Q: The target is guanylate kinase: MVQKGPRPLVLCGPSGSGKSTLLKRLLKEFPDKFGFSVSHTTRAPRPGEKDGIHYHFTNKDDMLAAIEKGEFLETATFSGNMYGTSKKAVEHVRRTGRICVLDIEMEGVKQVKKTDLDPLLVFVMPPSIEELERRLRARNTEQEDALKKRLETAKREIEFGKF

The starting binder is a nanobody, numbered sequentially: QVKLQESGGGLVQPGGSLRLSCASSVPLLSLNSMGWYRQAPGKQRELVAGINQLGIAGYADSVKGRFTISRDDAKNTVFLQMNSLTTEDTAVYYCNAVIPGRYFSLDYWGQGTQVTVSS

Backbone model:
Amino acid sequence: MVQKGPRPLVLCGPSGSGKSTLLKRLLKEFPDKFGFSVSHTTRAPRPGEKDGIHYHFTNKDDMLAAIEKGEFLETATFSGNMYGTSKKAVEHVRRTGRICVLDIEMEGVKQVKKTDLDPLLVFVMPPSIEELERRLRARNTEQEDALKKRLETAKREIEFGKF
Amino acid sequence: QVKLQESGGGLVQPGGSLRLSCASSVPLLSLNSMGWYRQAPGKQRELVAGINQLGIAGYADSVKGRFTISRDDAKNTVFLQMNSLTTEDTAVYYCNAVIPGRYFSLDYWGQGTQVTVSS
């Protein structure tokens, strides 16, 4: 069960921590190594979103029932809405041989760690990362190269941790 | 960089058909969901059709039964077959890939291709 397919990559960190920048670079560098699952949510669709495409949009009662049935690897509540990563969604990605990327908070991380998926955890920790990146970039052009090297090092560690 | 390139737009008479293509620079399996949006002059961009990595499609009510979205993962291409076109379908059509997340979403957009339905 859990030993089939690559270890999931769990990204943890608040909004604006640089996770999207990291993912854009990972997709650029390793365009065939990563995959993403469609999450469940109780929030309403925004304009331009469609059920099953952007999220599995559901209601609180149905989500609580599915949690009781053990259909989720992790769930969390934030901003008044529930979110979850289903076991099926992760398995679909792993069956393609790709690293399933999970963008979840620490409560979800704790739940996934209790599974035998053996997740690779990457904490994108601002000490306010946006401020740190801004400060580093403001110093000179060489700071941009150092930032790129740190990102490349993280990519290599993720790649090696998979094998 | 992830790049999406649309093609297949053009001028067509009412009742006619067009097939739009969207080529991706990365495997579609490395993206989450793909979709087609359109924007008519003076209107907001609206979803036309979406397709997830399992091939399950969803459609706007205005195009159901006339449009078909499909994906060819081997060719990294998403298609939109548009049949029984009316003047209301005139718009710029955009290919989109979205990776939704709790703290962020990654959106990739093509340049758009013009579809004009006119007698």
């Amino acid at each position: 069960m859990v030993q089939k397919g690559p270890r999931p990559l769990v990204l943890c960190g608040p909004s604006g921590s640089g996770k999207s920048t990291l993912l854009k670079r990972l997709l650029k560098e390793f365009p065939d190594k990563f995959g993403f699952s469609v999450s469940h949510t109780t929030r309403a669709p925004r304009p331009g979103e469609k059920d099953g495409i952007h999220y599995h949009f559901t209601n609180k009662d149905d989500m609580l029932a599915a949690i009781e049935k053990g259909e989720f690897l992790e769930t969390a509540t934030f901003s008044g809405n529930m979110y979850g990563t289903s076991k099926k969604a992760v398995e679909h990605v792993r069956r393609t041989g790709r690293i399933c990327v999970l963008d979840i908070e620490m409560e979800g991380v704790k739940q996934v760690k209790k599974t035998d998926l053996d997740p690779l955890l990457v904490f994108v920790m601002p000490p306010s990362i946006e401020e740190l990146e801004r400060r580093l970039r403001a110093r000179n052009t060489e700071q941009e190269d150092a930032l790129k090297k740190r990102l490349e090092t993280a990519k290599r560690e993720i790649e090696f941790g998979k094998f | 960089q992830v790049k999406l390139q649309e093609s297949g737009g053009g001028l067509v008479q009412p009742g006619g058909s067009l097939r739009l293509s969207c080529a991706s620079s990365v495997p579609l399996l490395s993206l989450n969901s793909m979709g087609w949006y359109r924007q008519a002059p003076g209107k907001q961009r609206e979803l036309v059709a979406g397709i997830n990595q399992l091939g399950i499609a969803g459609y706007a009510d205005s195009v159901k039964g006339r449009f078909t979205i499909s994906r060819d993962d081997a060719k990294n291409t998403v298609f939109l077959q548009m049949n029984s076109l009316t003047t209301e379908d005139t718009a710029v059509y955009y290919c989109n890939a979205v990776i939704p997340g709790r703290y962020f979403s990654l959106d990739y957009w093509g340049q758009g291709t013009q579809v004009t339905v006119s007698s």

A: All structures and outcomes here are computed, and none is confirmed by experiment.

Q: Could I51Q with N52Y, in CDR2, give the binder a tighter hold?

A: No, the predicted hold is looser. Binder Asn52 hydrogen-bonds to the backbone of target Gly52, whereas tyrosine only rests against Gly52 and His56. Binder position 51 loses its faint contact, and binder Tyr59 its backbone bond to target Lys50. The starting design remains the current lead.

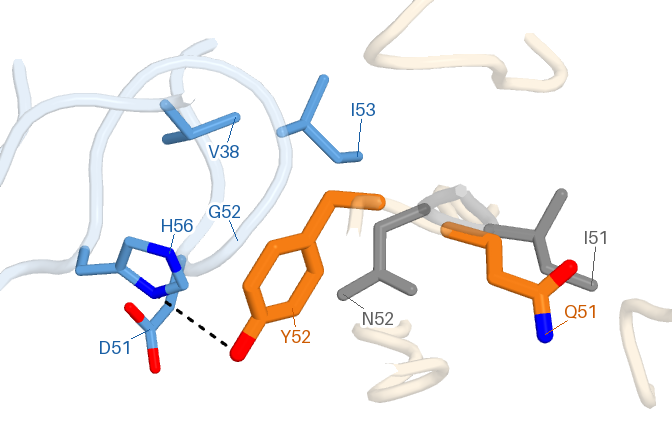
N52Y and I51Q near target Gly52, Ile53 and His56, with old side chains gray, new ones orange and target residues blue. These views use one predicted model apiece and draw its polar contacts as dashes; some don't hold up in repeat predictions, and the text doesn't count them.

Q: What is the expected outcome of S30V with I51M?

A: Probably greatly diminished binding, with no reliable pose. Ser30, in CDR1, hydrogen-bonds to target Arg98 and the backbones of Pro31 and Phe34. Valine lacks the hydroxyl, a plausible cause, though the methionine may contribute.

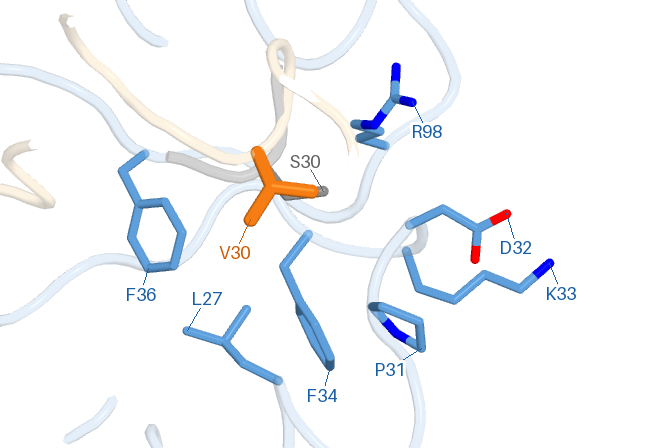
S30V beside target Pro31, Phe34 and Arg98.

Q: Is binding lost with V26Y, I51L, R102K and Y103T?

A: Yes, predicted binding declines sharply, and the model cannot place the binder confidently. In the current lead, Val26 meets target Pro31, while CDR3's Arg102 forms salt bridges with target Glu74 and Glu105 and Tyr103 lies against target Asp103. Lysine keeps the charge with fewer hydrogen-bond donors, but no single substitution can be blamed.

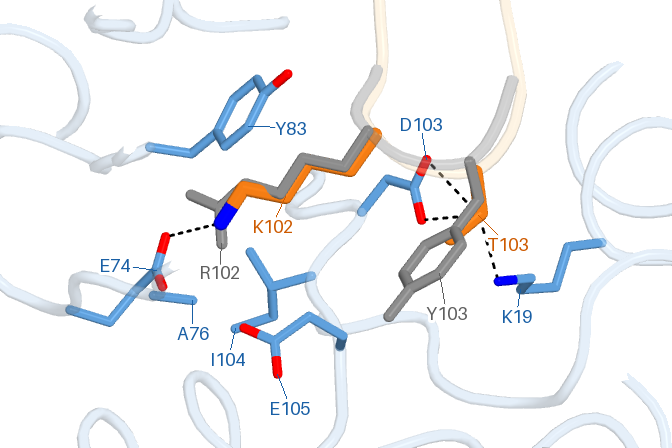
R102K and Y103T near target Glu74, Asp103 and Glu105.

Q: Do I51Y, R102L and Y103R compromise binding?

A: Yes, severely in the prediction, again without a dependable pose. Leucine cannot make Arg102's salt bridges, and the new arginine may sit uneasily near target Lys19. Binder Ile51 has changed in every candidate so far, so its role is tangled with the others.

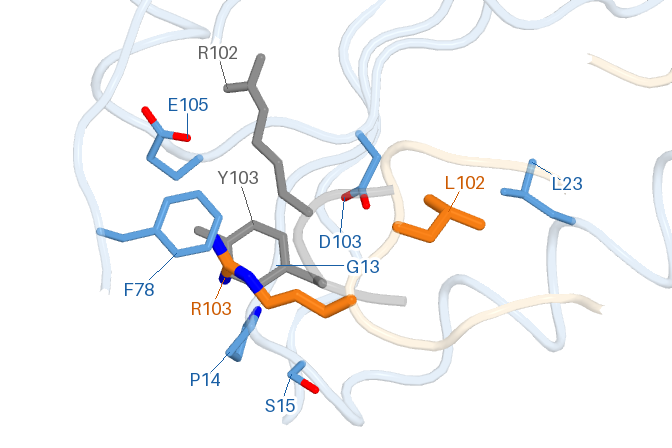
Y103R and R102L, overlaid on the earlier pose, near target Phe78, Asp103 and Glu105.

Q: Could N52S with G58S tighten the hold?

A: Yes, the modelled hold is tighter, making this the current lead. The contacts don't explain why. Binder Ser52 only grazes target Gly52, losing asparagine's hydrogen bond, and Ser58 skims target Lys50 and Ile53 just as glycine does.

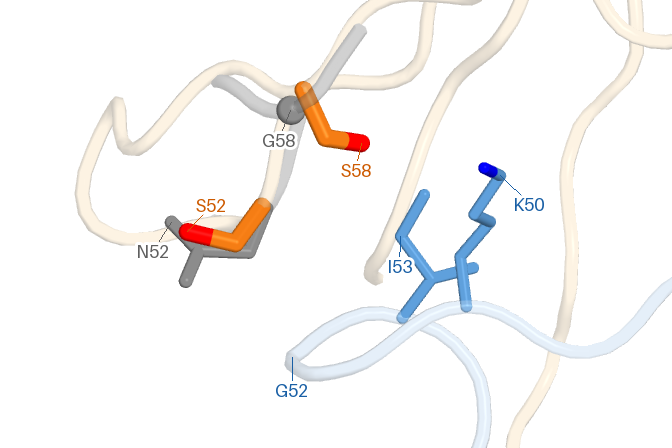
N52S and G58S beside target Lys50, Gly52 and Ile53.

Q: What is expected of S30K, S105G, L106R and Y108F?

A: Probably much weaker binding, and the pose is uncertain. Lysine replaces Ser30's hydroxyl with a positive charge near target Arg98, while arginine replaces the leucine lying against target Lys24. Both could bring repulsion. Binder positions 105 and 108 have only marginal contacts to lose.

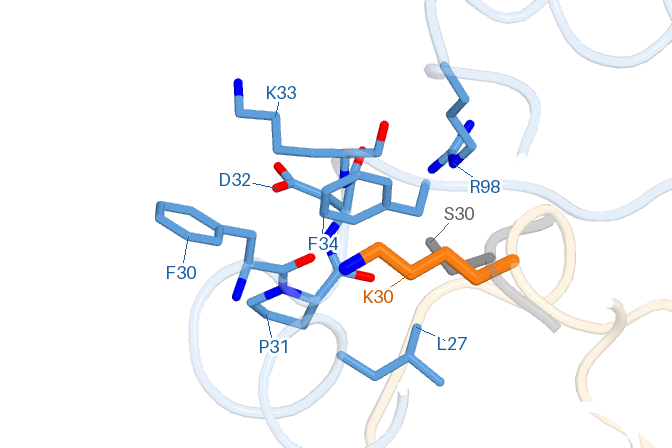
S30K, overlaid on the earlier pose, near target Pro31, Phe34 and Arg98.

Q: Is binding lost with L54E and Y103T?

A: No, the prediction shows a gain, and both join the current lead. Binder Thr103 gives up tyrosine's hydrogen bond to target Glu105 but forms new ones with Lys19 and Asp103, suggesting that a small hydroxyl suits this charged spot. Glu54 mostly loses leucine's contact with target His92. Y103T also appears in an earlier, much weaker candidate, so its partners matter.

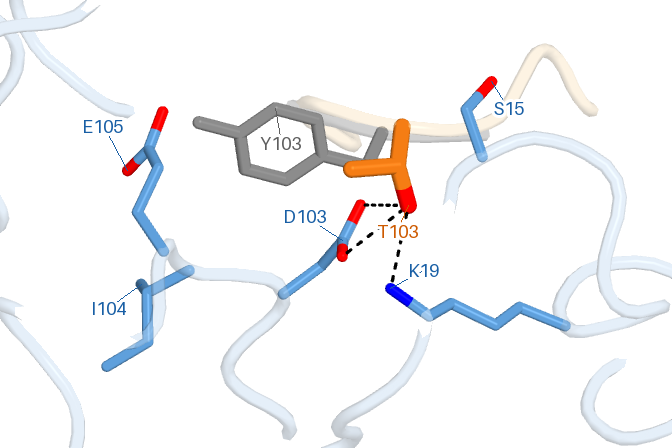
Y103T among target Ser15, Lys19, Asp103 and Glu105.

Q: Do S33A, Q53F, T103R and F104M compromise binding?

A: Yes, computed binding is weaker. Binder Arg103 reaches target Glu157 for a salt bridge, but replaces threonine's bond to Lys19 with a nearby like charge, which may cost more. The other three positions keep their packing partners.

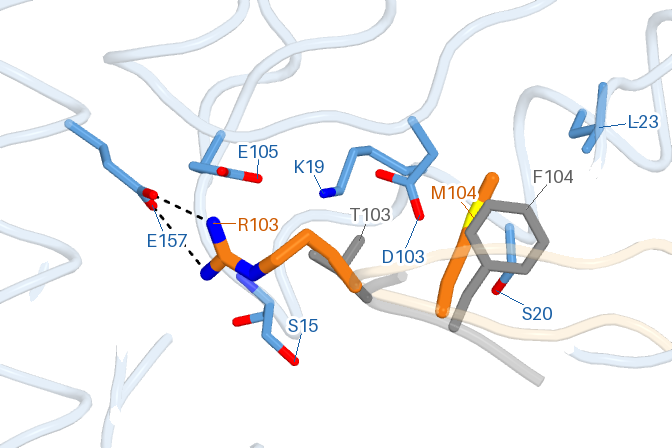
T103R and F104M near target Lys19, Leu23, Asp103 and Glu157.

Q: Could N32T with R102P give a tighter hold?

A: No, a far looser one is predicted. Proline touches target Phe78, Tyr83 and Asp103 but gives up arginine's salt bridges and its hydrogen bonds to Ser39, Gly84 and Thr85. Binder Thr32 loses asparagine's bond to the backbone of target Phe36. In this setting, the new packing apparently cannot compensate.

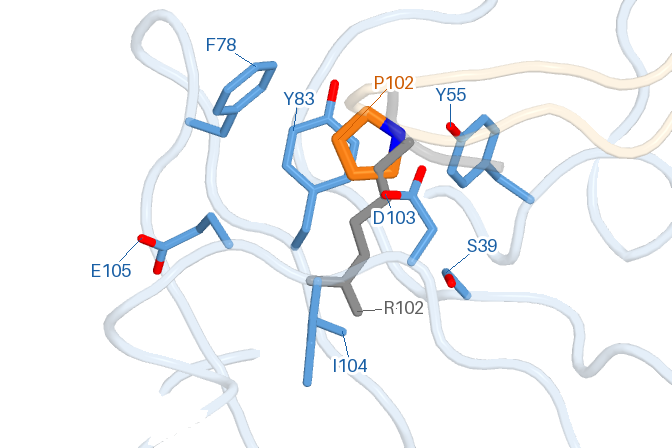
R102P near target Ser39, Phe78, Tyr83 and Glu105.

Q: What is the expected outcome of L29Y, N32P, L106I and Y108W?

A: Probably diminished binding. Tyr29 keeps leucine's contact with target Arg98 but loses Thr96, Pro32 cannot donate a hydrogen bond to target Phe36, and Ser30's bond to Arg98 disappears. These CDR1 losses may outweigh Ile106's added contacts with target Ser20 and Leu23. Trp108, like tyrosine, meets target Leu27.

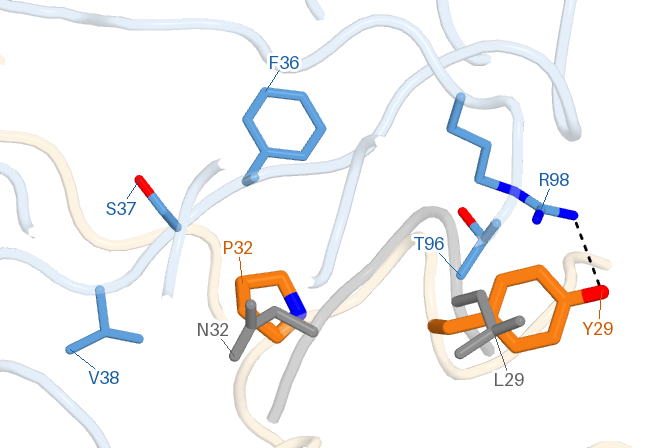
L29Y and N32P near target Phe36, Thr96 and Arg98.

Q: Is binding lost with S30I, P100L, T103Q and L106E?

A: Yes, modelled binding drops steeply, with no trustworthy pose. The hydrogen-bonding hydroxyls of binder Ser30 and Thr103 both go, as does the rigid proline against target Phe36, Ser37 and Val38, while Leu106 turns acidic. Any of these could be responsible.

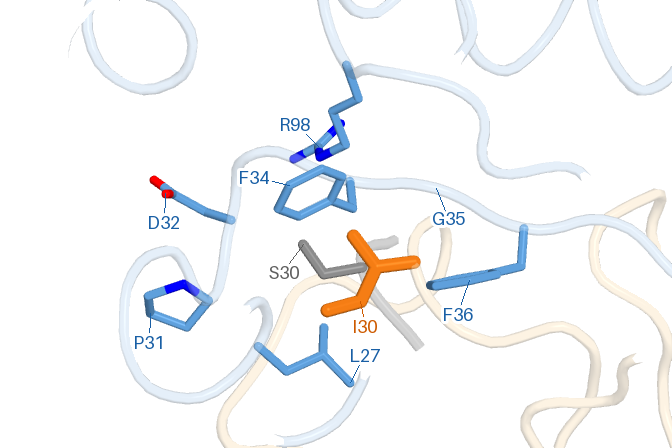
S30I beside target Pro31, Phe34 and Arg98.

Q: Do Q53N and F104L compromise binding relative to the current lead?

A: Yes, according to the prediction. Binder Leu104 keeps phenylalanine's contacts with target Lys19, Leu23 and Asp103 but misses Ser20, so the larger ring may fill this site better. Asn53 also loses glutamine's contact with target His92.

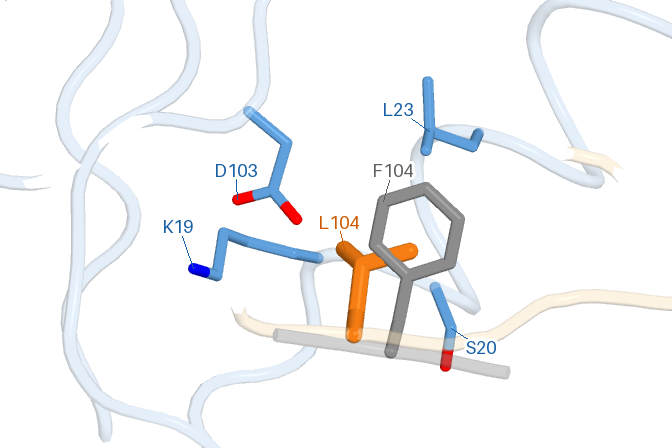
F104L among target Lys19, Ser20, Leu23 and Asp103.

Q: Could S30K with V98Y tighten the hold?

A: No, the computed hold is much looser. Lys30 bonds to the backbone of target Leu27 but loses serine's bonds to Pro31, Phe34 and Arg98. Binder position 98 switches from target Ile53 to His54. Every candidate replacing Ser30 so far fares much worse, which suggests its hydroxyl matters, although it never changes alone.

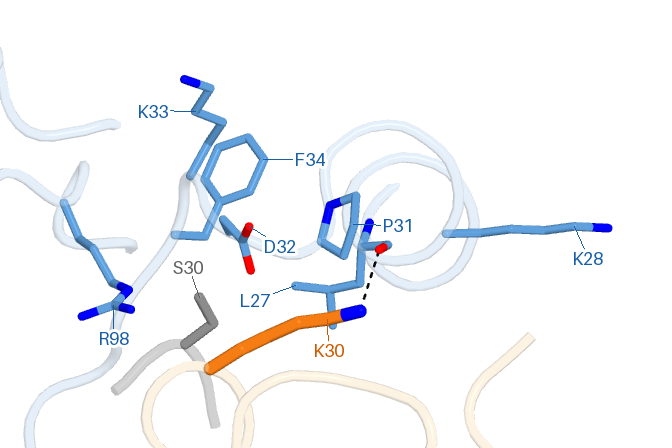
S30K near target Leu27, Pro31, Phe34 and Arg98.

Q: What is expected of Q53N, S105R and L106I?

A: Probably improved binding, and all three enter the current lead. Binder Arg105 hydrogen-bonds to target His54, whereas serine only brushes Ser20. Ile106 extends leucine's contact with target Lys24 to Ser20 and Leu23 on the same helix, and Asn53 bonds through its backbone to target His92. Both Q53N and L106I also occur in weaker candidates, so the credit belongs to the combination.

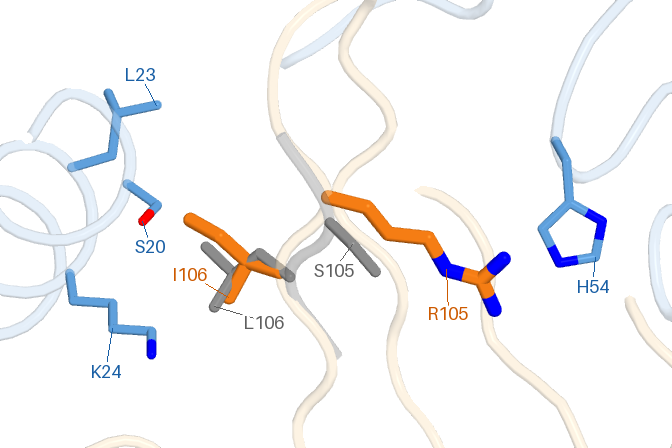
L106I and S105R near target Ser20, Leu23, Lys24 and His54.

Q: Is binding lost with N32T, S33A, G101L and R102P?

A: No, a gain is predicted, and this becomes the current lead. Binder Leu101 presses against target Phe36 and Asp103 and bonds through its backbone to Tyr55, where glycine makes little contact. Pro102 again sacrifices arginine's polar network, resting on target Tyr83 and Asp103. Thr32 and Ala33 each lose a hydrogen bond, but binder Ser52 and Asn53 gain bonds to the backbones of target Gly52 and Phe36.

N32T with R102P fares far worse without the other two, on an earlier design. Leucine's new packing may make arginine dispensable, though no candidate isolates that effect.

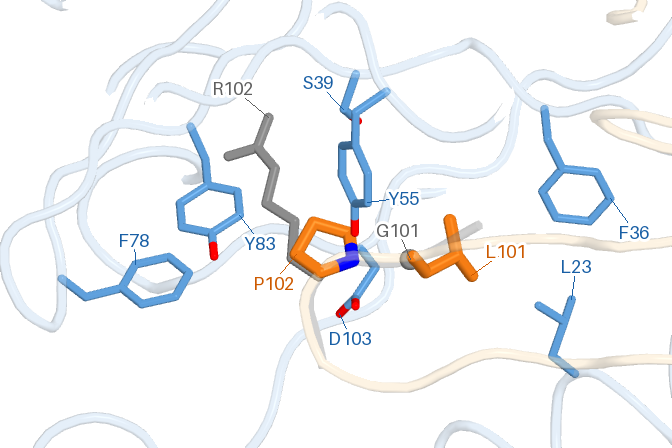
R102P and G101L near target Phe36, Tyr55, Tyr83 and Asp103.

Q: Do L29M, E54Q and P102I compromise binding?

A: Yes, predicted binding falls. Met29 loses leucine's contact with target Thr96. Gln54 trades glutamate's contact with target Val38 and hydrogen bond to His56 for a contact with His92. Ile102 reaches target Phe78 but lacks proline's rigidity, which may help shape the loop.

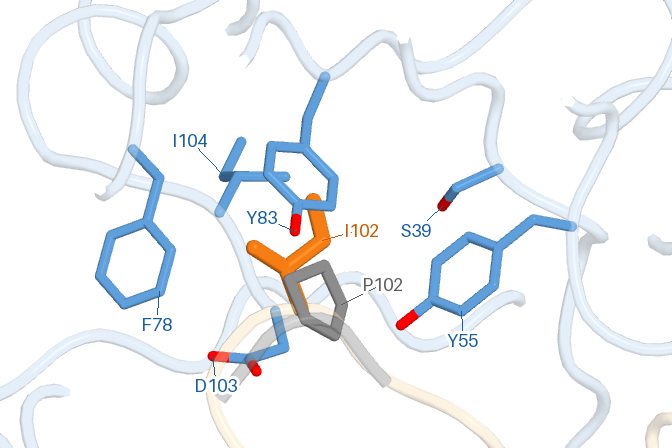
P102I near target Phe78, Tyr83 and Asp103.

Q: Could I99E with P100G give a tighter hold?

A: No, the modelled hold is far looser, and the binder shifts. Glu99 puts a charge against hydrophobic target Phe36, where isoleucine is a natural fit. Gly100 loses proline's contact with target His54 and probably makes CDR3 more flexible. CDR1's contacts rearrange too.

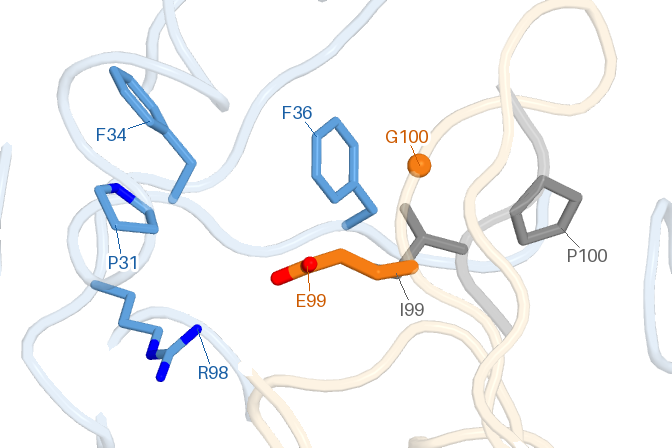
I99E and P100G near target Phe36, with the old binder overlaid on the new pose.

Q: Which design is best overall?

A: The one carrying N32T, S33A, N52S, Q53N, L54E, G58S, G101L, R102P, Y103T, S105R and L106I. It has a confidently modelled interface and is predicted to bind far better than the start.

Its sequence is: QVKLQESGGGLVQPGGSLRLSCASSVPLLSLTAMGWYRQAPGKQRELVAGISNEGIASYADSVKGRFTISRDDAKNTVFLQMNSLTTEDTAVYYCNAVIPLPTFRIDYWGQGTQVTVSS

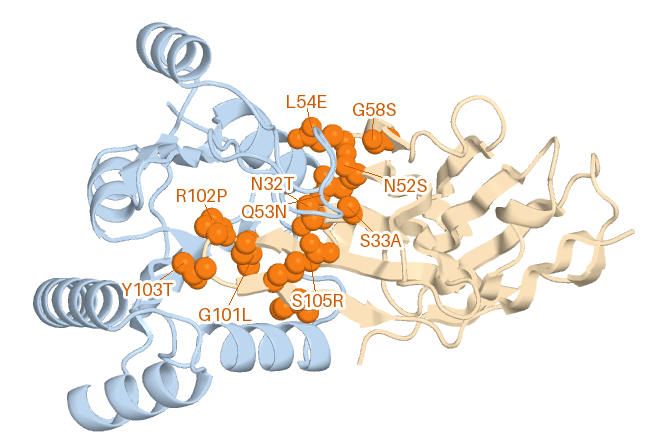
The final complex, with the target pale blue, the binder pale orange and side chains that differ from the start as orange spheres.

Q: What does this target want from a binder?

A: The predictions favor a largely hydrophobic CDR3, with Ile99 and Leu101 on target Phe36, Pro100 on His54, and Phe104 and Ile106 along the helix bearing Leu23. Small, polar Thr103 links target Lys19 and Asp103. Binder position 102 suits arginine reaching the target's glutamates, or proline in the design that also has Leu101.

In CDR1, they favor Leu29 against target Thr96 and Arg98, and Ser30's hydroxyl by the loop at target Pro31. In CDR2, they favor polar Ser52, Asn53 and Glu54, bonding to target Gly52, Phe36 and His56 respectively.

They disfavor replacing binder Ser30 or Ile51, putting arginine near target Lys19, and bringing charge and flexibility to binder positions 99 and 100. All of this rests on grouped substitutions, so each preference may depend on its neighbors.